The target was endoribonuclease L-PSP from Coriobacteriia.

Target sequence: MKYSINAALAPEALGPYSQGTTAGRLVFAAGQVAVREDDPSRLVDGGITEQTERVIQIVSVLLAEAGCTLADVAQTTVYLADLDDLDAMNEVYGRHFVTPAPARSVVEVARLPLGALVEMDCVACR

Starting antibody Fv, with heavy (HC) and light (LC) chains each numbered sequentially: VH: EVQLVESGGGLVQPGGSLRLSCAASGFIISERGMSWVRQAPGKGLEWVSVILYDGRIYYADSVKGRFTISRHNSKNTLYLQMNSLRAEDTAVYYCARGRKSLRVWGQGTTVTVSS VL: DIVMTQSPSFLSASVGDRVTITCRASQGDEYNTVAWYQQKPGKAPKLLIYAVKILKSGVPSRFSGSGSGTEFTLTISSLQPEDFATYYCQQLDDNNRLTFGQGTKLEIK

Here is the predicted structure of the unmutated complex.
Amino acid sequence: MKYSINAALAPEALGPYSQGTTAGRLVFAAGQVAVREDDPSRLVDGGITEQTERVIQIVSVLLAEAGCTLADVAQTTVYLADLDDLDAMNEVYGRHFVTPAPARSVVEVARLPLGALVEMDCVACR
Amino acid sequence: EVQLVESGGGLVQPGGSLRLSCAASGFIISERGMSWVRQAPGKGLEWVSVILYDGRIYYADSVKGRFTISRHNSKNTLYLQMNSLRAEDTAVYYCARGRKSLRVWGQGTTVTVSS
Amino acid sequence: DIVMTQSPSFLSASVGDRVTITCRASQGDEYNTVAWYQQKPGKAPKLLIYAVKILKSGVPSRFSGSGSGTEFTLTISSLQPEDFATYYCQQLDDNNRLTFGQGTKLEIK
């Protein structure tokens, strides 16, 4: 049975989607960009490092609503505006996703919401 | 350490040919966009060609049909084959990594097309 | 094809001045691709700013980028002696071709 995740400390869904969902043991986090806590219409200041930190922070909040931590993440998909940011994104990512790391895809896209440098979604298992 | 080193420049007569090489280290060349950019003496930057990670290739109109970009993945080396050279091809040629922006540049190699 | 027109072509300013260089594109920057490069005499260009406003790691914070649509600016908030260089803007078109502006030579007085 599918249930929605409604985390007060995560950005509201601005469209026909949920912040995340649960289905049995599986937890799905919607793709997140690095919006400011005080103004979700704007990105955090800084570049790929700051945006990756903020995206992972938001995902952690969503997962916590379903009783998961980043250690429970089985799969991530990372969307980059520019693959030349890969190494800097990996430096942040590797500090948060420790062994055994999630399965992962990284892709370059034409653009992301708000002109973001990075977006990430994930699947966790509780 | 990420590094790009160009070679193969020199003096060549009009109508001649020359092959430039760019040896890459610290990353895998086939996973990134790679470009050639040139700069004529006292002039600005002119993009010449790109090969994307998936093998798509694009050229500036000024070199299309005369220049061929390629890469040798096991040697981690980018090439520019220049045929039917003209005086206006005289420039410093840089290889650079990136698609939307050029993050890493080599030192350049000089091509002079003169009789 | 995109044409990138920089203004001014030449600029002379004093240490400590605020300097602004403008780049006008013949087509809008739908994919947020505008970048700025610095080139010192005898050296390869180096990237300062990408994605219109994102400062590359290691670039001093006195550099900033802004703009949208067809008009973009590079600003140096307090000019330093080492900022003597030629500056280029760049855009990526819909056909994966890069186009550079003609350059702005900045001389420090």

All structures and effects on binding described here were computed, not measured.

## Design 1

LC Thr33→Ser/Asp93→Ser ranked better than the starting antibody and became the working design. Neither position, in CDR-L1 and CDR-L3 respectively, had a stable contact with the target before or after. Elsewhere, LC Asn32 gained a hydrogen bond to the backbone of target Gly115 and LC Ile54 settled against target Gly47, while LC Tyr31 lost its packing with target Arg111. The benefit may therefore have been indirect, and it could not be assigned to either swap.

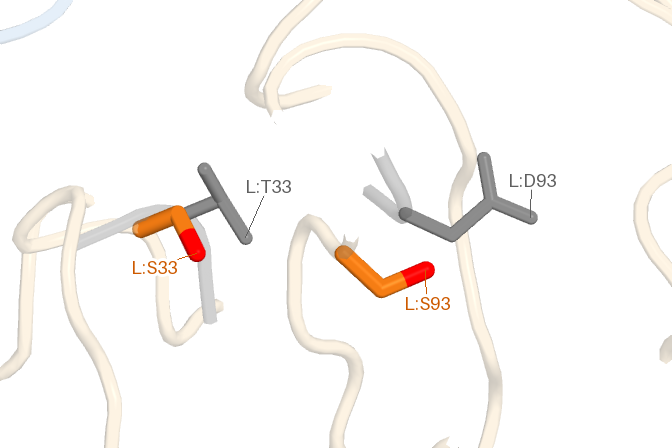
LC Thr33→Ser/Asp93→Ser, with old side chains in gray and new ones in orange; target residues, blue in other close-ups, are too distant to be drawn. Each close-up shows one of several predicted models, with close polar atoms joined by dashes; the description keeps to bonds found in a majority of the models.

## Design 2

HC Gly98→Leu/LC Asn32→Ile was predicted to be strongly deleterious and was dropped. HC Gly98, in CDR-H3, had only grazed target Asp84, whereas LC Asn32 had rested against target Gly115 and hydrogen-bonded to its backbone. The variant could not be placed reliably on the target. Loss of the polar amide or added bulk at the glycine could each have been responsible.

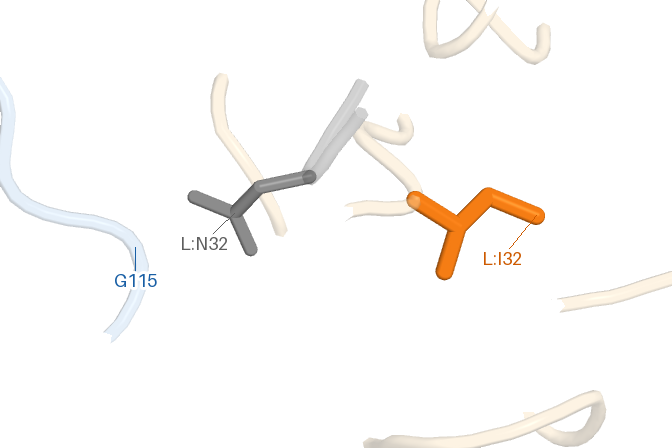
LC Asn32→Ile beside target Gly115, with the variant overlaid on the earlier design's pose.

## Design 3

With HC Arg32→Asn, the modelled interaction got weaker, so arginine was kept. This CDR-H1 residue had formed a salt bridge with target Asp84 and a hydrogen bond to the backbone of target Leu83. The shorter, uncharged asparagine scarcely reached Asp84, and HC Ser101 also lost its hydrogen bond to target Asp82. A new salt bridge from HC Arg103 to Asp84 apparently did not compensate.

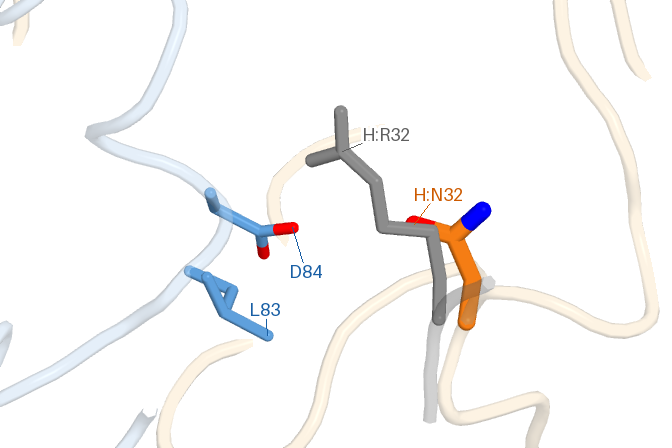
HC Arg32→Asn with target Leu83 and Asp84.

## Design 4

HC Arg97→Ile, in CDR-H3, ranked far worse than the working design and was discarded. The arginine had lain against target Asp84 and formed a salt bridge with it, and with isoleucine no dependable binding mode emerged. A branched hydrocarbon cannot pair with a carboxylate, which suggested that the positive charge mattered here.

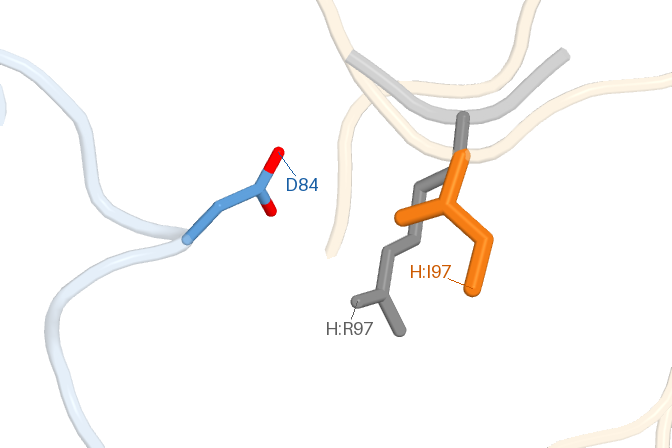
HC Arg97→Ile next to target Asp84.

## Design 5

LC Tyr50→Lys/Ile54→Thr was predicted to impair binding severely and was not retained. The framework residue LC Tyr50 had both packed against and hydrogen-bonded to target Asp85, while LC Ile54, in CDR-L2, had leaned on target Gly47 and Leu117. The variant's placement was uncertain. Although lysine could in principle pair with Asp85, the swaps removed an aromatic ring and shrank a hydrophobic side chain, and either loss might have outweighed the added charge.

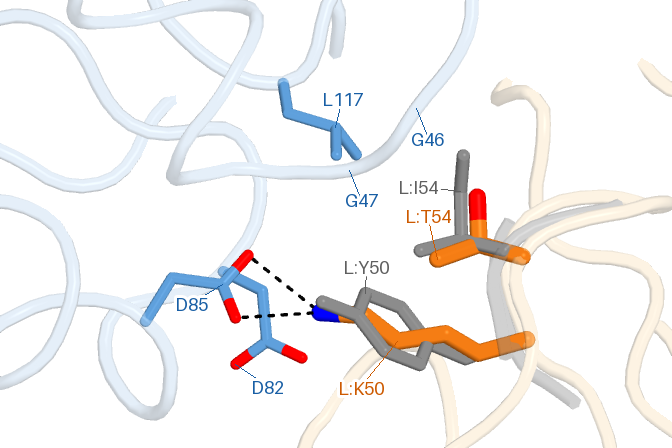
LC Tyr50→Lys/Ile54→Thr among target Gly46, Gly47, Asp82, Asp85 and Leu117.

## Design 6

The swap HC Arg32→Tyr ranked worse, leaving the working design unchanged. Tyrosine lay against target Asp84 but reproduced neither the salt bridge to it nor the hydrogen bond to the backbone of target Leu83. As in design 3, HC Arg103 picked up a salt bridge to Asp84. A small amide and a large ring had both fallen short, pointing to a need for arginine's charge more than for bulk.

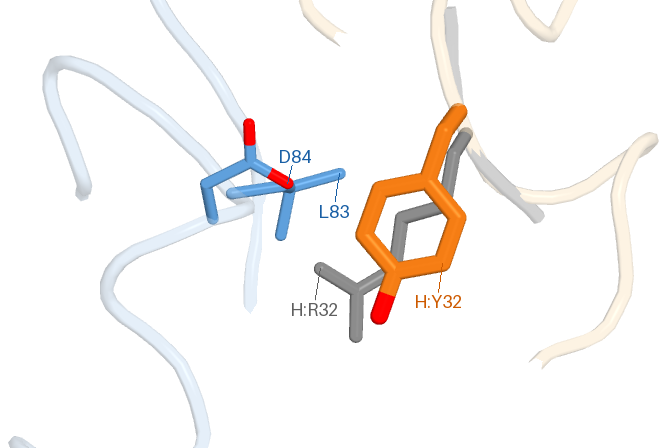
HC Arg32→Tyr with target Leu83 and Asp84.

## Design 7

LC Tyr50→Glu made the modelled interaction much weaker and was rejected. The hydrogen bond and packing with target Asp85 gave way to a negative charge close to that aspartate, a likely source of repulsion. HC Lys100 also lost its hold on target Ala81 and its hydrogen bond to the backbone of target Val109. New contacts from HC Arg32, Tyr53 and Arg99 to target Asp84, Glu108 and Val109, respectively, did not rescue the design.

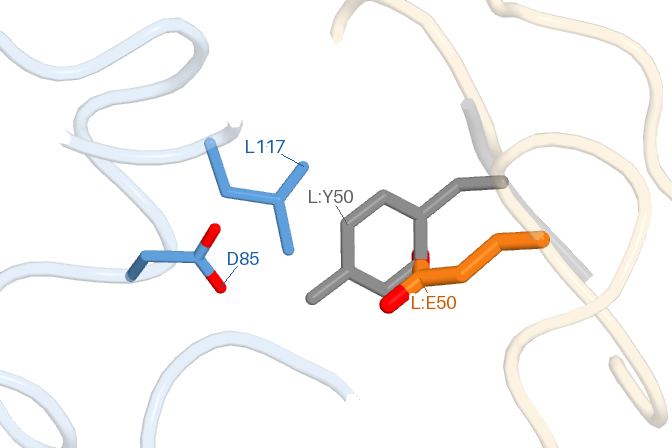
LC Tyr50→Glu near target Asp85 and Leu117.

## Design 8

HC Arg103→Ile was predicted to be highly deleterious, and the arginine stayed. From CDR-H3, it had formed salt bridges with target Asp82 and Asp85 while lying along target Asp84. The isoleucine variant yielded no trustworthy complex, plausibly because this acidic cluster had lost a central counter-charge.

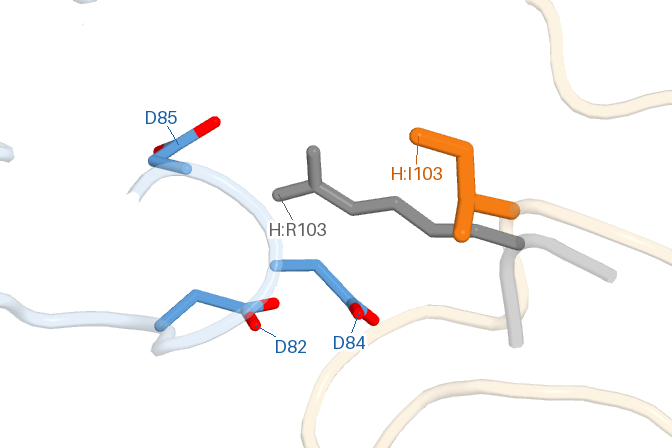
HC Arg103→Ile facing target Asp82, Asp84 and Asp85.

## Design 9

HC Arg97→Lys was predicted to improve binding and entered the working design. Lysine preserved the salt bridge with target Asp84, although packing against that residue was lost, as was packing between HC Lys100 and target Ala110. The contrast with isoleucine in design 4 supported a need for positive charge, but the contacts did not explain why lysine outranked arginine.

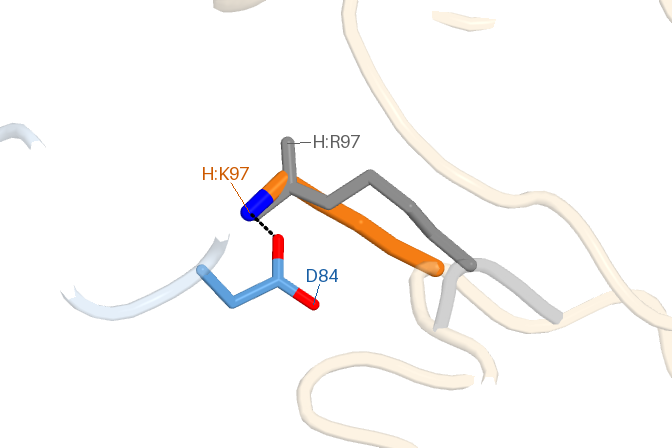
HC Arg97→Lys next to target Asp84.

## Design 10

LC Ala51→Gly, in CDR-L2, ranked far worse and was set aside. Alanine had made only a glancing contact with target Leu117, and glycine made no lasting contact at all. So small a difference did not account for so large an effect. One possibility was that glycine loosened the backbone next to LC Tyr50.

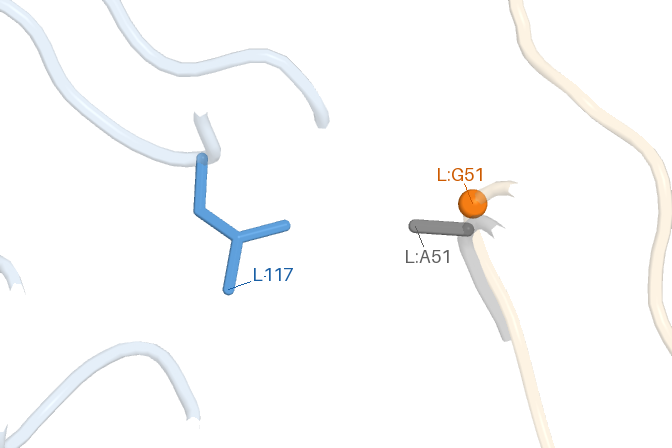
LC Ala51→Gly near target Leu117.

## Design 11

The modelled interaction became much weaker with HC Lys97→Tyr/LC Asn95→Thr, and neither swap was kept. HC Lys97 had supplied a salt bridge to target Asp84, whereas LC Asn95, in CDR-L3, had merely brushed target Ala110. No reliable arrangement was found for the variant. Loss of charge at HC 97 would fit design 4, but the LC swap could also have contributed.

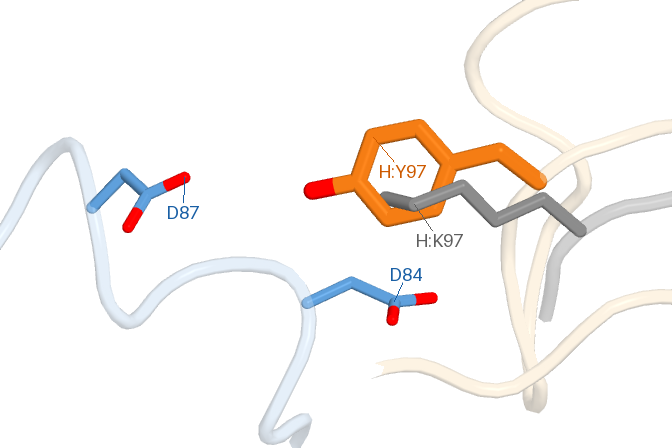
HC Lys97→Tyr with target Asp84 and Asp87.

## Design 12

HC Leu52→Arg, in CDR-H2, was predicted to be beneficial and was carried forward. Leucine had made no persistent contact with the target, while arginine just reached target Glu108. HC Lys97 also gained packing against target Asp84. The new arginine formed no salt bridge, so longer-range attraction to the acidic surface was a plausible but tentative explanation.

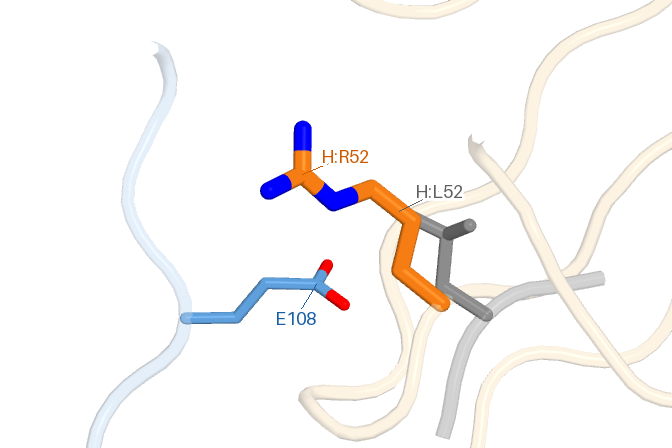
HC Leu52→Arg near target Glu108.

## Design 13

LC Tyr31→Arg ranked worse than the updated working design and was not adopted. The CDR-L1 tyrosine had sat against target Ala110, whereas arginine only skimmed target Ala110 and Arg111. HC Lys100 gained packing with target Glu108, but HC Lys97 lost its packing with target Asp84. An aromatic ring probably suited this spot better than a positive charge near the target's own arginine.

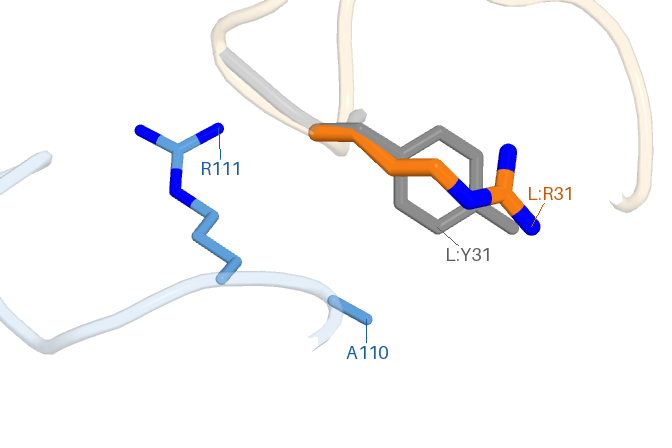
LC Tyr31→Arg beside target Ala110 and Arg111.

## Design 14

LC Ala51→Ile was predicted to impair binding greatly, so alanine remained. It had lightly touched target Leu117, and the isoleucine variant could not be positioned with confidence. The branched side chain may have crowded the interface. Together with design 10, this suggested a narrow tolerance, with a methyl group preferred to both no side chain and a bulky one.

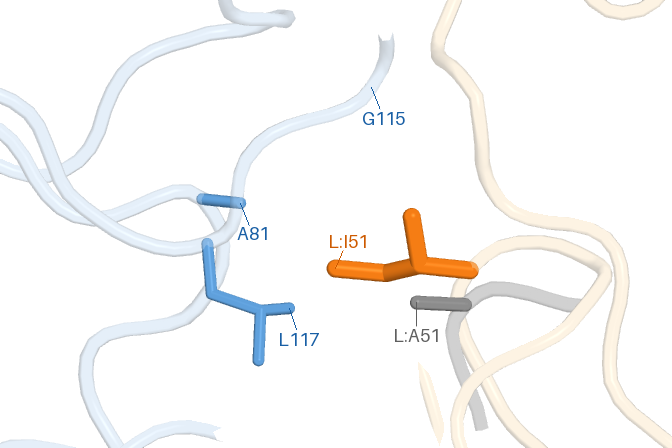
LC Ala51→Ile among target Ala81, Gly115 and Leu117.

## Design 15

HC Lys97→Arg/LC Asn32→Gly weakened the modelled interaction, and the working design stood. The restored arginine matched lysine's salt bridge and packing with target Asp84. LC Asn32 had packed against target Arg111 and Gly115 and hydrogen-bonded to the Gly115 backbone, but glycine kept only a marginal contact with Arg111. Those losses offered one explanation, although design 9 had already favored lysine over arginine, so both swaps may have played a part.

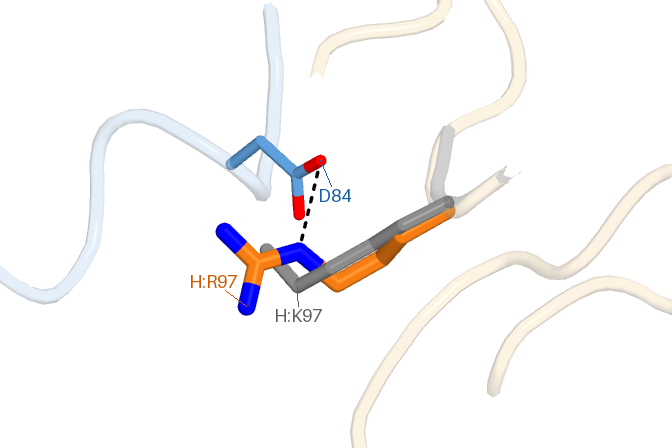
HC Lys97→Arg next to target Asp84.

## Design 16

HC Arg103→Lys/LC Ile54→His ranked far worse and was discarded. HC Arg103 had bridged target Asp82 and Asp85 and lain along Asp84, while LC Ile54 had made a hydrophobic contact with target Leu117. The variant had no well-defined binding mode. Lysine may have been unable to span the aspartates as a guanidinium group can, or the more polar histidine may have suited Leu117 poorly; the effects could not be separated.

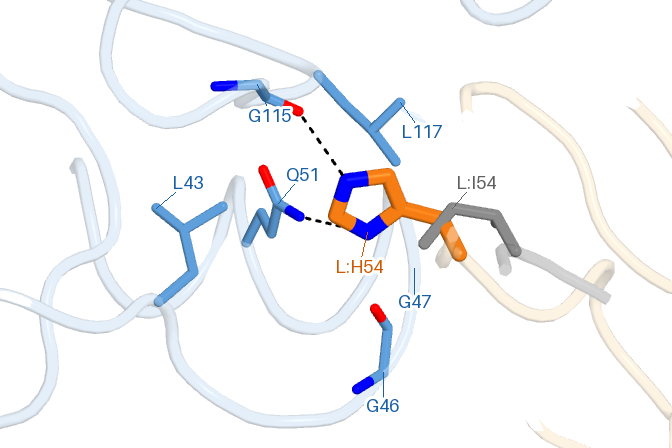
LC Ile54→His among target Leu43, Gly46, Gly47, Gln51, Gly115 and Leu117.

## Final design and target preferences

Design 12 was the best overall. It combined HC Leu52→Arg/Arg97→Lys with LC Thr33→Ser/Asp93→Ser, ranked far better than the starting antibody, and had a confidently predicted interface.

Final sequence: VH: EVQLVESGGGLVQPGGSLRLSCAASGFIISERGMSWVRQAPGKGLEWVSVIRYDGRIYYADSVKGRFTISRHNSKNTLYLQMNSLRAEDTAVYYCAKGRKSLRVWGQGTTVTVSS VL: DIVMTQSPSFLSASVGDRVTITCRASQGDEYNSVAWYQQKPGKAPKLLIYAVKILKSGVPSRFSGSGSGTEFTLTISSLQPEDFATYYCQQLSDNNRLTFGQGTKLEIK

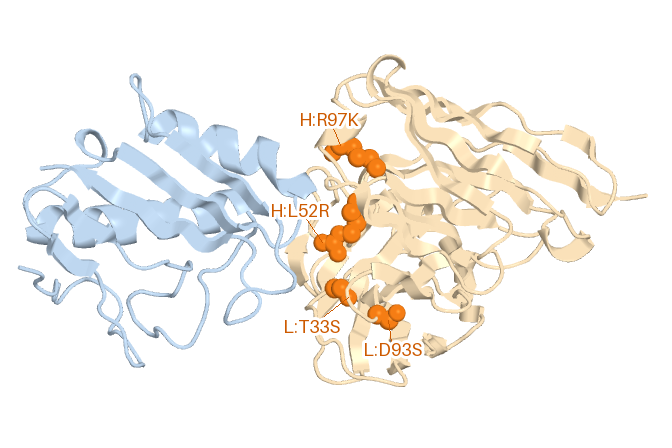
The final complex, with the target in pale blue, the antibody in pale orange and side chains that differ from the start as orange spheres.

The predictions favored positive HC side chains facing the target's acidic residues. HC Arg32 paired with target Asp84 and Asp87, HC Lys97 with Asp84, and HC Arg103 with Asp82 and Asp85. Lysine was preferred to arginine at HC 97, and arginine to leucine at HC 52, near target Glu108. HC Arg99 also paired with Glu108, and HC Lys100 hydrogen-bonded to the backbone of target Ala81, Val109 and Ala110, although neither was varied.

On the LC, the favored design relied on close fit and hydrogen bonds: Tyr50 against target Asp85, Tyr31 against target Ala110, Asn32 at the backbone of target Gly115, and the small Ala51 and hydrophobic Ile54 near target Leu117. Support for LC Asn32 and Ile54, and for the serines at LC 33 and 93, came only from paired swaps.

The predictions argued against uncharged replacements at HC 32, 97 and 103, an acidic side chain at LC 50, arginine at LC 31, and either glycine or a bulky residue at LC 51. Overall, they favored adding positive charge near the target's acidic surface while keeping the LC's aromatic and hydrophobic contacts intact.